Fitting a two-helix minibinder to a GIY-YIG domain protein

The starting design is a 76-residue minibinder that lays two helices against a GIY-YIG domain-containing protein from Candidatus Bathyarchaeota. Nothing here is measured: every structure and outcome is a computer prediction.

Target: MNSLTLKEQGFIDPLPLKGLEFNSLPSNQNCVIILTDTTLTGKPTSDILYIGKTKKLAKRIFGGYIAGYGGKTTRKIHSMLFKDGFIDKVAISWMTNDDPKTGQKELLENFKKEHGEYPAWNNTKKTQPKPQPTAKAAKAKPSRKQSKKP

Starting design: QEKKKKKKKKLKQLVKKLFKLIDRLDKGGDNPVDWNQAQQLFRQIWSMSLEAAEEKRREEEEEEEKKKKKKKKKKQ

A model of the two together, with the target as the first chain:
């Protein structure tokens, strides 16, 4: 599961968060959303950082992710976006969904079934974007549960 | 410390204003004043969030440099 396969299901082409304009967003509507690492789009590793939902997309982005006001998960995402300029590598996509809670749950369970765990920013035990490991000894890694990517 | 508290309070107030404008615009309001204000608040919120992040980064770099100087001073 990645942004390209979700686009076929009706998600928009991801929009970079940095420089996102107010007029690029639809009126408030029920959505499932994804945050993506643009450096991983089109690569074997999934580019999905986070799967979420909202009833008010513009408020979630600007009040939550950009300004840092919201619940625990939103504040963590805000903190990770603004650490070392990581927001430059993050894009958002969405799809309208009349039952976004169920839609989010289905996407998360399908992601876990395919990848063995939830997206990094949905994982409460571990909240960091993880590009490919640095090349210290990564080639010596045997096939394990952790290599669950397609 | 008190300057950071004032900036956070101001940012919260701007976000509340933006939310009210979004709600009015979503109700089918085609008010060009409200639309222009929403765009201006959006740009100001972006600017303030970027400034806060840059300030935090500089503070973290200053703390690391102080730690390095302490280590060098102890070795001498």
């Amino acid at each position: 599961m990645n942004s390209l396969t979700l686009k076929e299901q009706g998600f928009i082409d991801p929009l970079p968060l940095k420089g996102l304009e107010f007029n690029s967003l639809p009126s408030n509507q029920n959505c499932v959303i994804i945050l993506t690492d643009t450096t991983l789009t089109g690569k074997p590793t999934s580019d999905i950082l986070y799967i979420g939902k909202t009833k008010k997309l513009a408020k979630r982005i600007f009040g939550g992710y950009i300004a840092g006001y919201g619940g625990k998960t939103t504040r963590k995402i805000h903190s990770m976006l603004f650490k070392d300029g990581f927001i430059d590598k993050v894009a958002i996509s969405w799809m309208t969904n009349d039952d976004p809670k169920t839609g989010q749950k289905e996407l998360l369970e399908n992601f876990k079934k395919e990848h063995g765990e939830y997206p990094a920013w949905n994982n409460t035990k571990k909240t960091q974007p993880k590009p490919q490991p640095t090349a210290k000894a990564a080639k010596a890694k045997p096939s394990r549960k952790q290599s669950k990517k397609p | 410390q008190e300057k950071k508290k004032k900036k956070k309070k101001k940012l919260k107030q701007l976000v509340k204003k933006l939310f009210k404008l979004i709600d009015r615009l979503d109700k089918g309001g085609d008010n060009p004043v409200d639309w222009n204000q929403a765009q201006q608040l959006f740009r100001q919120i972006w600017s303030m969030s970027l400034e806060a992040a840059e300030e935090k980064r500089r503070e973290e770099e200053e703390e690391e440099e102080k730690k390095k100087k302490k280590k060098k001073k102890k070795k001498q």

The binder's first helix runs past target Y69, K59 and N28, while its second covers target F62, I66 and F82. Both touch target F22. Residues below belong to the binder unless marked as the target's. Each candidate is built on and compared with the current lead, initially this starting design.

Problem: D23 forms a salt bridge with target K59, and L50 rests on target F82. Is binding tighter, looser or the same with D23A and L50A?

Solution: Much looser, by prediction, with no reliable placement of the binder. Alanine removes a charge pair at one site and nonpolar bulk at the other, and either could matter.

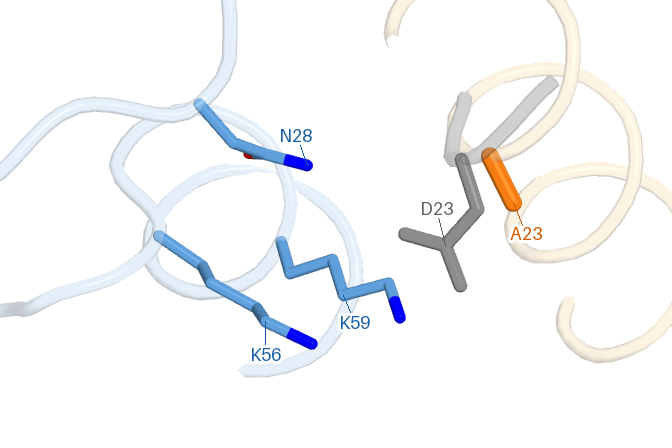
D23A near target N28, K56 and K59, with the old side chain gray, the new one orange and target residues blue. Only one of the repeated predictions is pictured each time, with dashes for its possible hydrogen bonds; some don't hold up in repeat predictions, and the text doesn't count them.

Problem: I22 touches target F22, A58 and K59, D26 touches target N28, and F42 lies against target L20, E21, F22 and F62. How would I22F, D26E and F42Y change the interaction?

Solution: They are predicted to weaken it greatly, again leaving no trustworthy pose. All three side chains grow, so crowding is plausible.

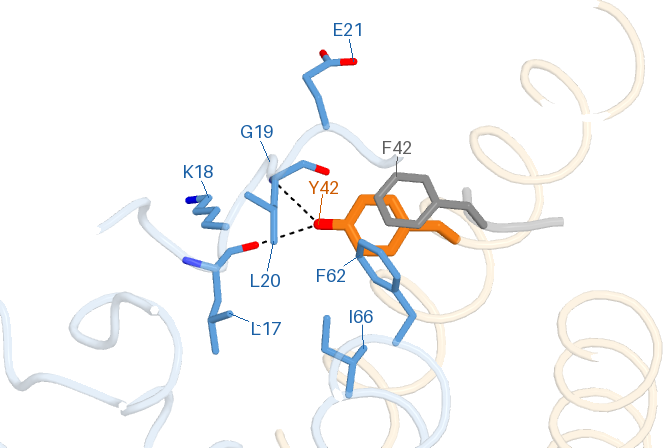
F42Y near target L20, E21 and F62.

Problem: I22 sits against target F22, A58 and K59, and A53 against target F82. What is the net effect of I22Q and A53E?

Solution: A predicted loss in binding. Q22 keeps only target F22, while E53 still meets target F82. Both edits put polar groups against aromatic rings, probably a poor trade.

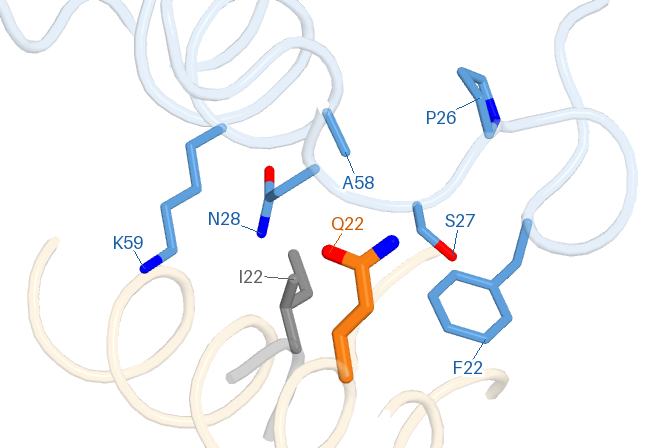
I22Q near target F22, A58 and K59.

Problem: F42 covers target L20 through F22, plus F62. S49 hydrogen-bonds to the backbone of target I66 and, like L50, touches target F82. What is the verdict on F42Y, S49R and L50I?

Solution: Looser, in the model. Y42 and R49 hydrogen-bond to the backbones of target L20 and A67, respectively, but I50 hardly reaches target F82, and K8 and L11 leave target Y69. The new bonds apparently cannot repay the lost packing.

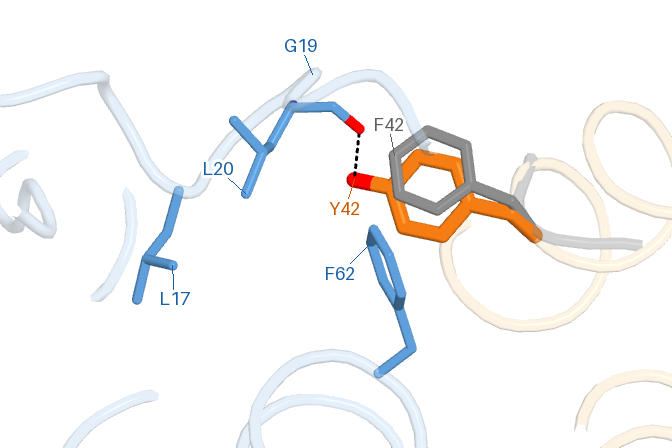
F42Y near target L20 and F62, with the old binder overlaid on the new pose.

Problem: W35 leans on target F22 and N23, and W46 on target L17, K18, I66 and I87. How would W35A and W46L affect binding?

Solution: They are predicted to strengthen it greatly, and this becomes the current lead. A35 only grazes the target, while L46 meets target K18, I66 and F82. L18 gains target F62, and F42 trades target E21 and F22 for I66. Shedding two bulky rings may let the helices settle better, though neither edit is tested alone.

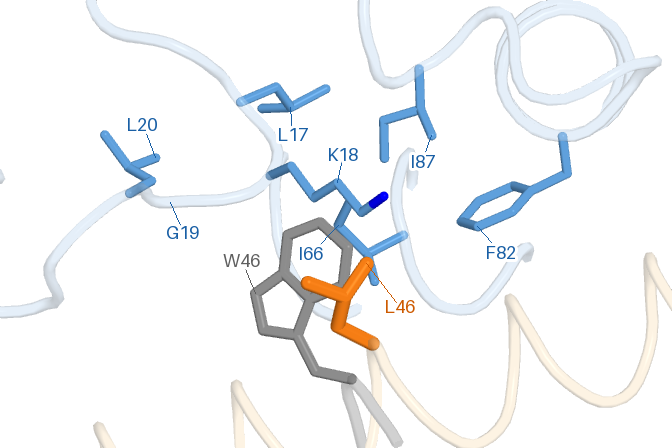
W46L near target K18, I66 and F82.

Problem: A38 touches target F22, while Q39 contacts target E21 and F22 and hydrogen-bonds to the latter's backbone. What is the net effect of A38G and Q39F?

Solution: A computed loss. G38 nearly loses target F22, and F39 keeps only target E21. Phenylalanine's side chain cannot make that hydrogen bond, and glycine may also loosen the helix.

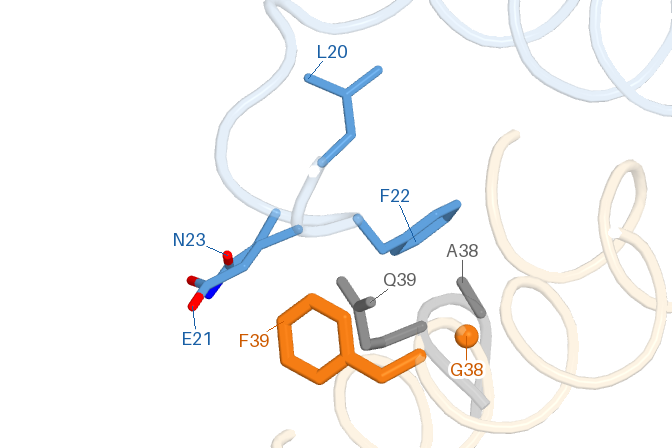
Q39F and A38G near target E21 and F22.

Problem: Q39 bonds to target F22's backbone, F42 now touches target L20, F62 and I66, and S49 bonds to target I66's backbone. Do Q39N, F42M and S49A make binding tighter, looser or the same?

Solution: Tighter, by prediction, so these join W35A and W46L in the current lead. N39 keeps the backbone bond and adds a hydrogen bond to target E21. M42 contacts target E21, F22 and F62, A49 packs against target I66 and F82, and D26 gains a hydrogen bond to target S27. Flexible methionine and compact alanine plausibly suit these nonpolar surfaces, but the three edits share the credit.

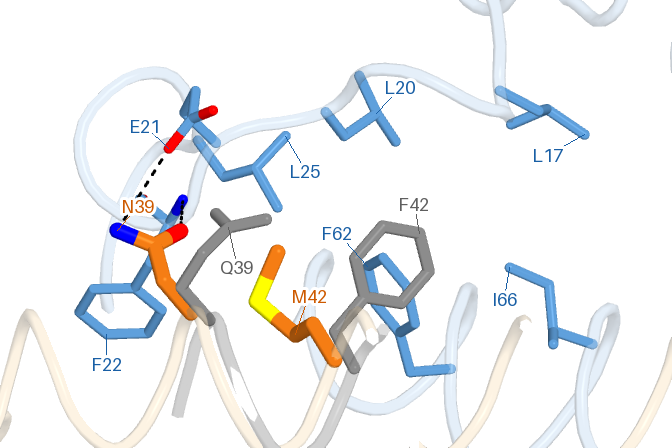
F42M and Q39N near target E21, F22 and F62.

Problem: M42 touches target E21, F22 and F62, A49 touches target I66 and F82, and L50 also meets that F82. How would M42Y, A49N and L50I change the interaction?

Solution: The model expects it to weaken sharply. Y42 and N49 bond to the backbones of target L20 and I66, respectively, and I50 keeps target F82. However, position 42 leaves target E21 and F22, and D26 loses target S27. The larger polar groups may shift the binder unfavorably.

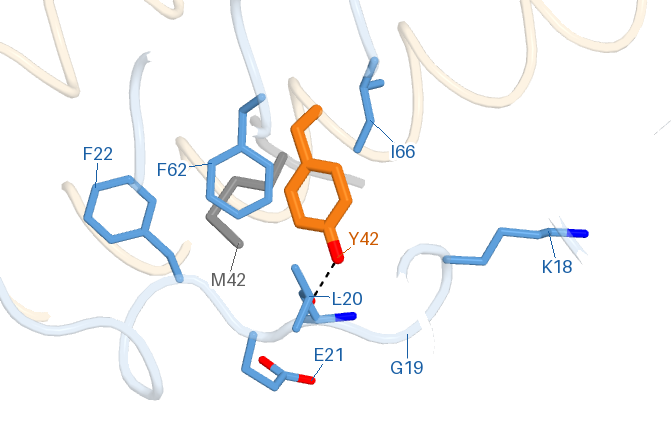
M42Y near target L20, F22 and F62.

Problem: K12 lies on target Y69, and M42 on target E21, F22 and F62. What is the net effect of K12R and M42Y?

Solution: A predicted loss. R12 retains target Y69, while Y42 bonds to target L17's backbone and leaves target E21 and F22. D26 loses target S27 and N28. Since arginine preserves both charge and contact, tyrosine is the likelier cause.

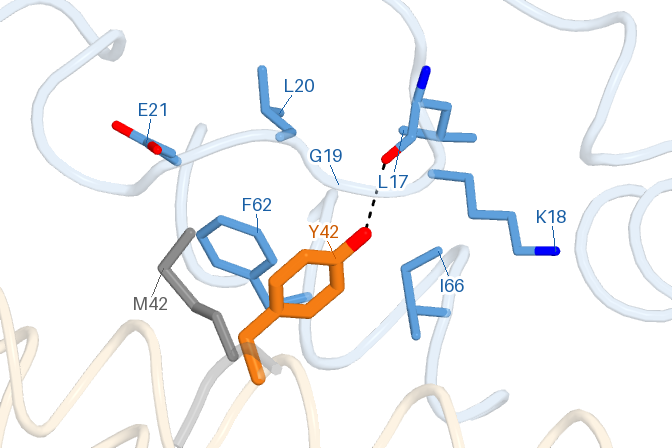
M42Y near target L17, L20 and F62.

Problem: D26 hydrogen-bonds to target S27, touches target N28 and pairs with target K56, while M42 spans target E21, F22 and F62. What is the verdict on D26E and M42Y?

Solution: Much looser, as modelled. E26 keeps only the salt bridge. Y42 bonds to the backbones of target L17 and K18, while N39 loses its bond to target E21. Glutamate may be too long to serve all of aspartate's partners.

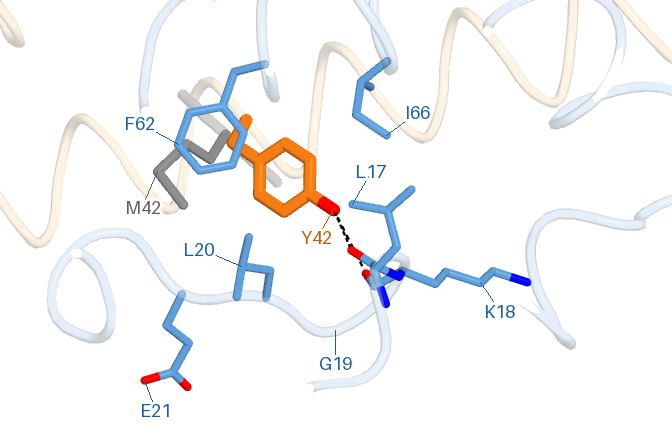
M42Y near target L17, K18 and F62.

Problem: M42 meets target E21, F22 and F62, A49 meets target I66 and F82, and R57 has no consistent partner. How would M42Y, A49N and R57K affect binding?

Solution: They are predicted to weaken it greatly. Y42 and N49 again find the target's backbone, and K57 pairs with target D84, but D26 loses target S27 and K56. A new peripheral salt bridge seemingly cannot offset the disruption.

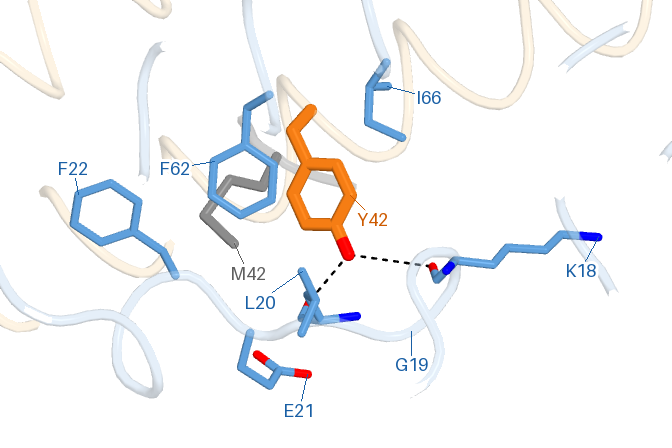
M42Y near target L20, F62 and I66.

Problem: I22 contacts target F22, A58 and K59, and L46 contacts target K18 and I66. What is the net effect of I22A and L46F?

Solution: A large predicted loss. A22 reaches only target F22, while F46 touches target L17, K18, I66 and I87, just as tryptophan did. One site is probably underfilled and the other overfilled.

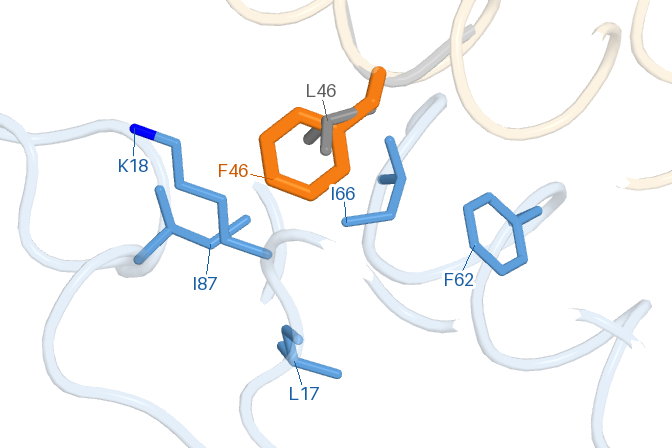
L46F near target L17, K18, I66 and I87.

Problem: F19 rests on target K59 and G63, D23 pairs with that lysine, and I45 skims target F62, I66 and A67. Is binding tighter, looser or the same with F19L, D23N and I45L?

Solution: Far looser, by prediction. L45 packs against target F62 and I66, but L19 loses target G63, neutral N23 forms no salt bridge, and I22 slips off target K59. A weaker hold around that lysine likely dominates.

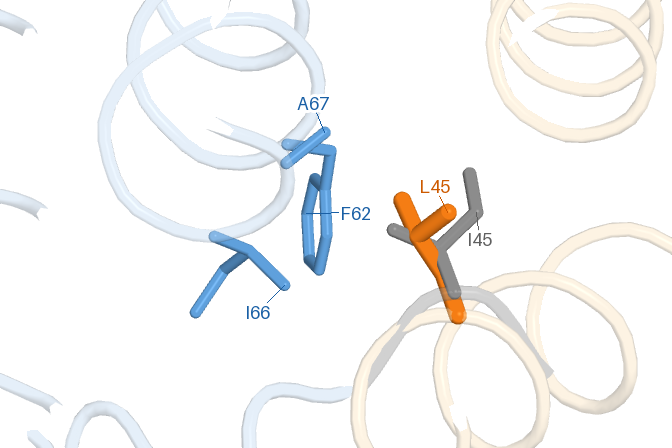
I45L near target F62, I66 and A67.

Problem: N39 hydrogen-bonds to target E21 and the backbone of target F22, while L50 touches target F82. How would N39Q and L50I change the interaction?

Solution: They likely wouldn't change it, according to the model, and the current lead stays. Q39 bonds to the backbones of target L20 and F22, and I50 moves to target K18. Both edits preserve side-chain chemistry, which may explain the tolerance.

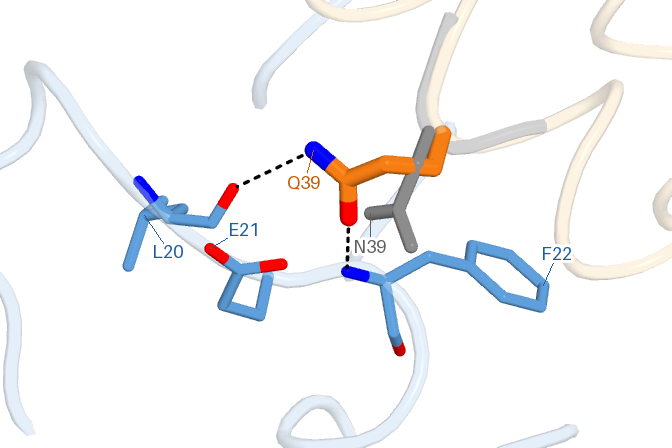
N39Q near target L20, E21 and F22.

Problem: F19 covers target K59 and G63, N39 bonds to target E21 and F22, and A53 touches target F82. What is the net effect of F19Y, N39I and A53V?

Solution: A large computed loss, with no dependable pose to explain it. Isoleucine cannot replace asparagine's hydrogen bonds, and the other edits might crowd the interface.

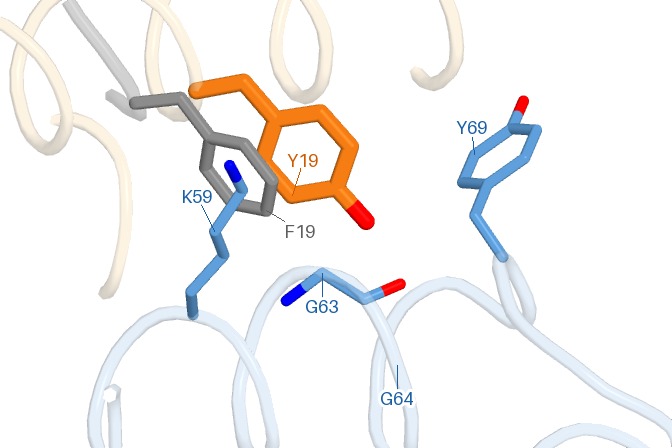
F19Y near target K59, G63 and Y69.

Problem: R43 forms a salt bridge with target E21, and L46 touches target K18 and I66. What is the verdict on R43K and L46I?

Solution: Looser, in the prediction. K43 scarcely reaches target E21, and I46 exchanges target I66 for F62. Arginine's reach and leucine's shape may both matter.

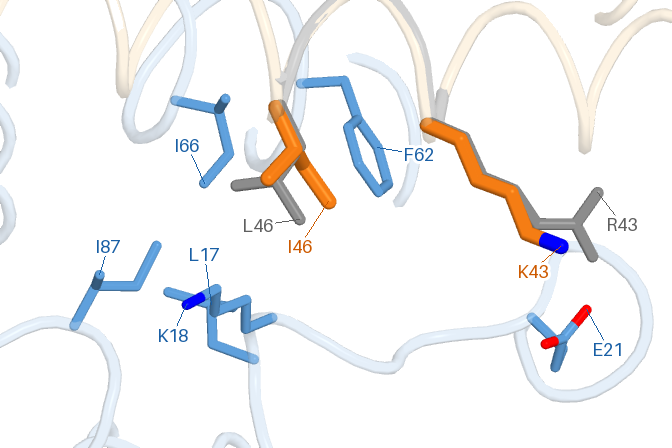
L46I and R43K near target K18, E21, F62 and I66.

Problem: D23 pairs with target K59, and M42 touches target E21, F22 and F62. How would D23H and M42Y affect binding?

Solution: They are predicted to weaken it greatly. H23 finds no lasting partner, Y42 bonds to target L17's backbone, and D26 loses target K56. Losing both lysine salt bridges probably compounds an awkward tyrosine fit.

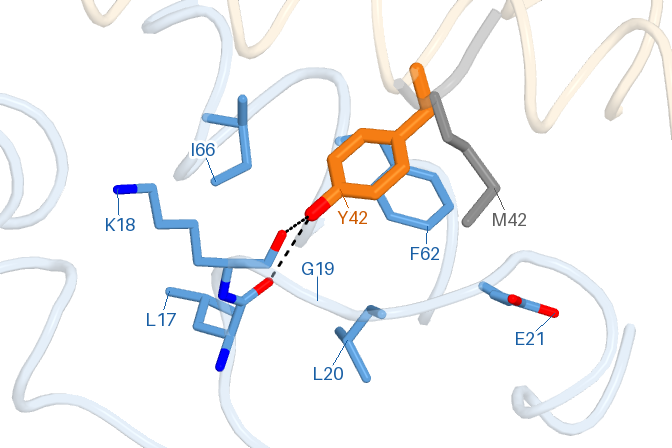
M42Y near target L17, L20 and F62.

The best design overall carries W35A, Q39N, F42M, W46L and S49A. It has a confidently modelled interface and is predicted to bind far better than the start.

Final design: QEKKKKKKKKLKQLVKKLFKLIDRLDKGGDNPVDANQANQLMRQILSMALEAAEEKRREEEEEEEKKKKKKKKKKQ

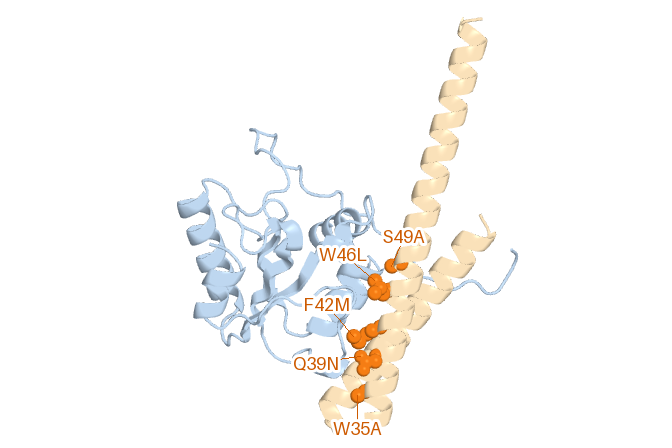
The final complex, with the target pale blue, the binder pale orange and the changed side chains as orange spheres.

The predictions favor modest nonpolar side chains across target F22, F62, I66 and F82: isoleucine at binder position 22, methionine at 42, leucine at 46 and alanine at 49, with alanine at 35 beside them. F19 covers target K59 and G63, while K12 and V15 rest on target Y69. Around this core, the predictions favor aspartates at 23 and 26 for target K59 and K56, arginine at 43 for target E21, and asparagine or glutamine at 39 for target F22's backbone.

They disfavor aromatic bulk at 46, larger polar residues at 49, and replacing I22 or D23. Every candidate with tyrosine at 42 fares worse, even when it adds a backbone hydrogen bond. Because edits always come in groups, these preferences are inferences, but they suggest that fit matters more to this target than side-chain size or extra hydrogen bonds.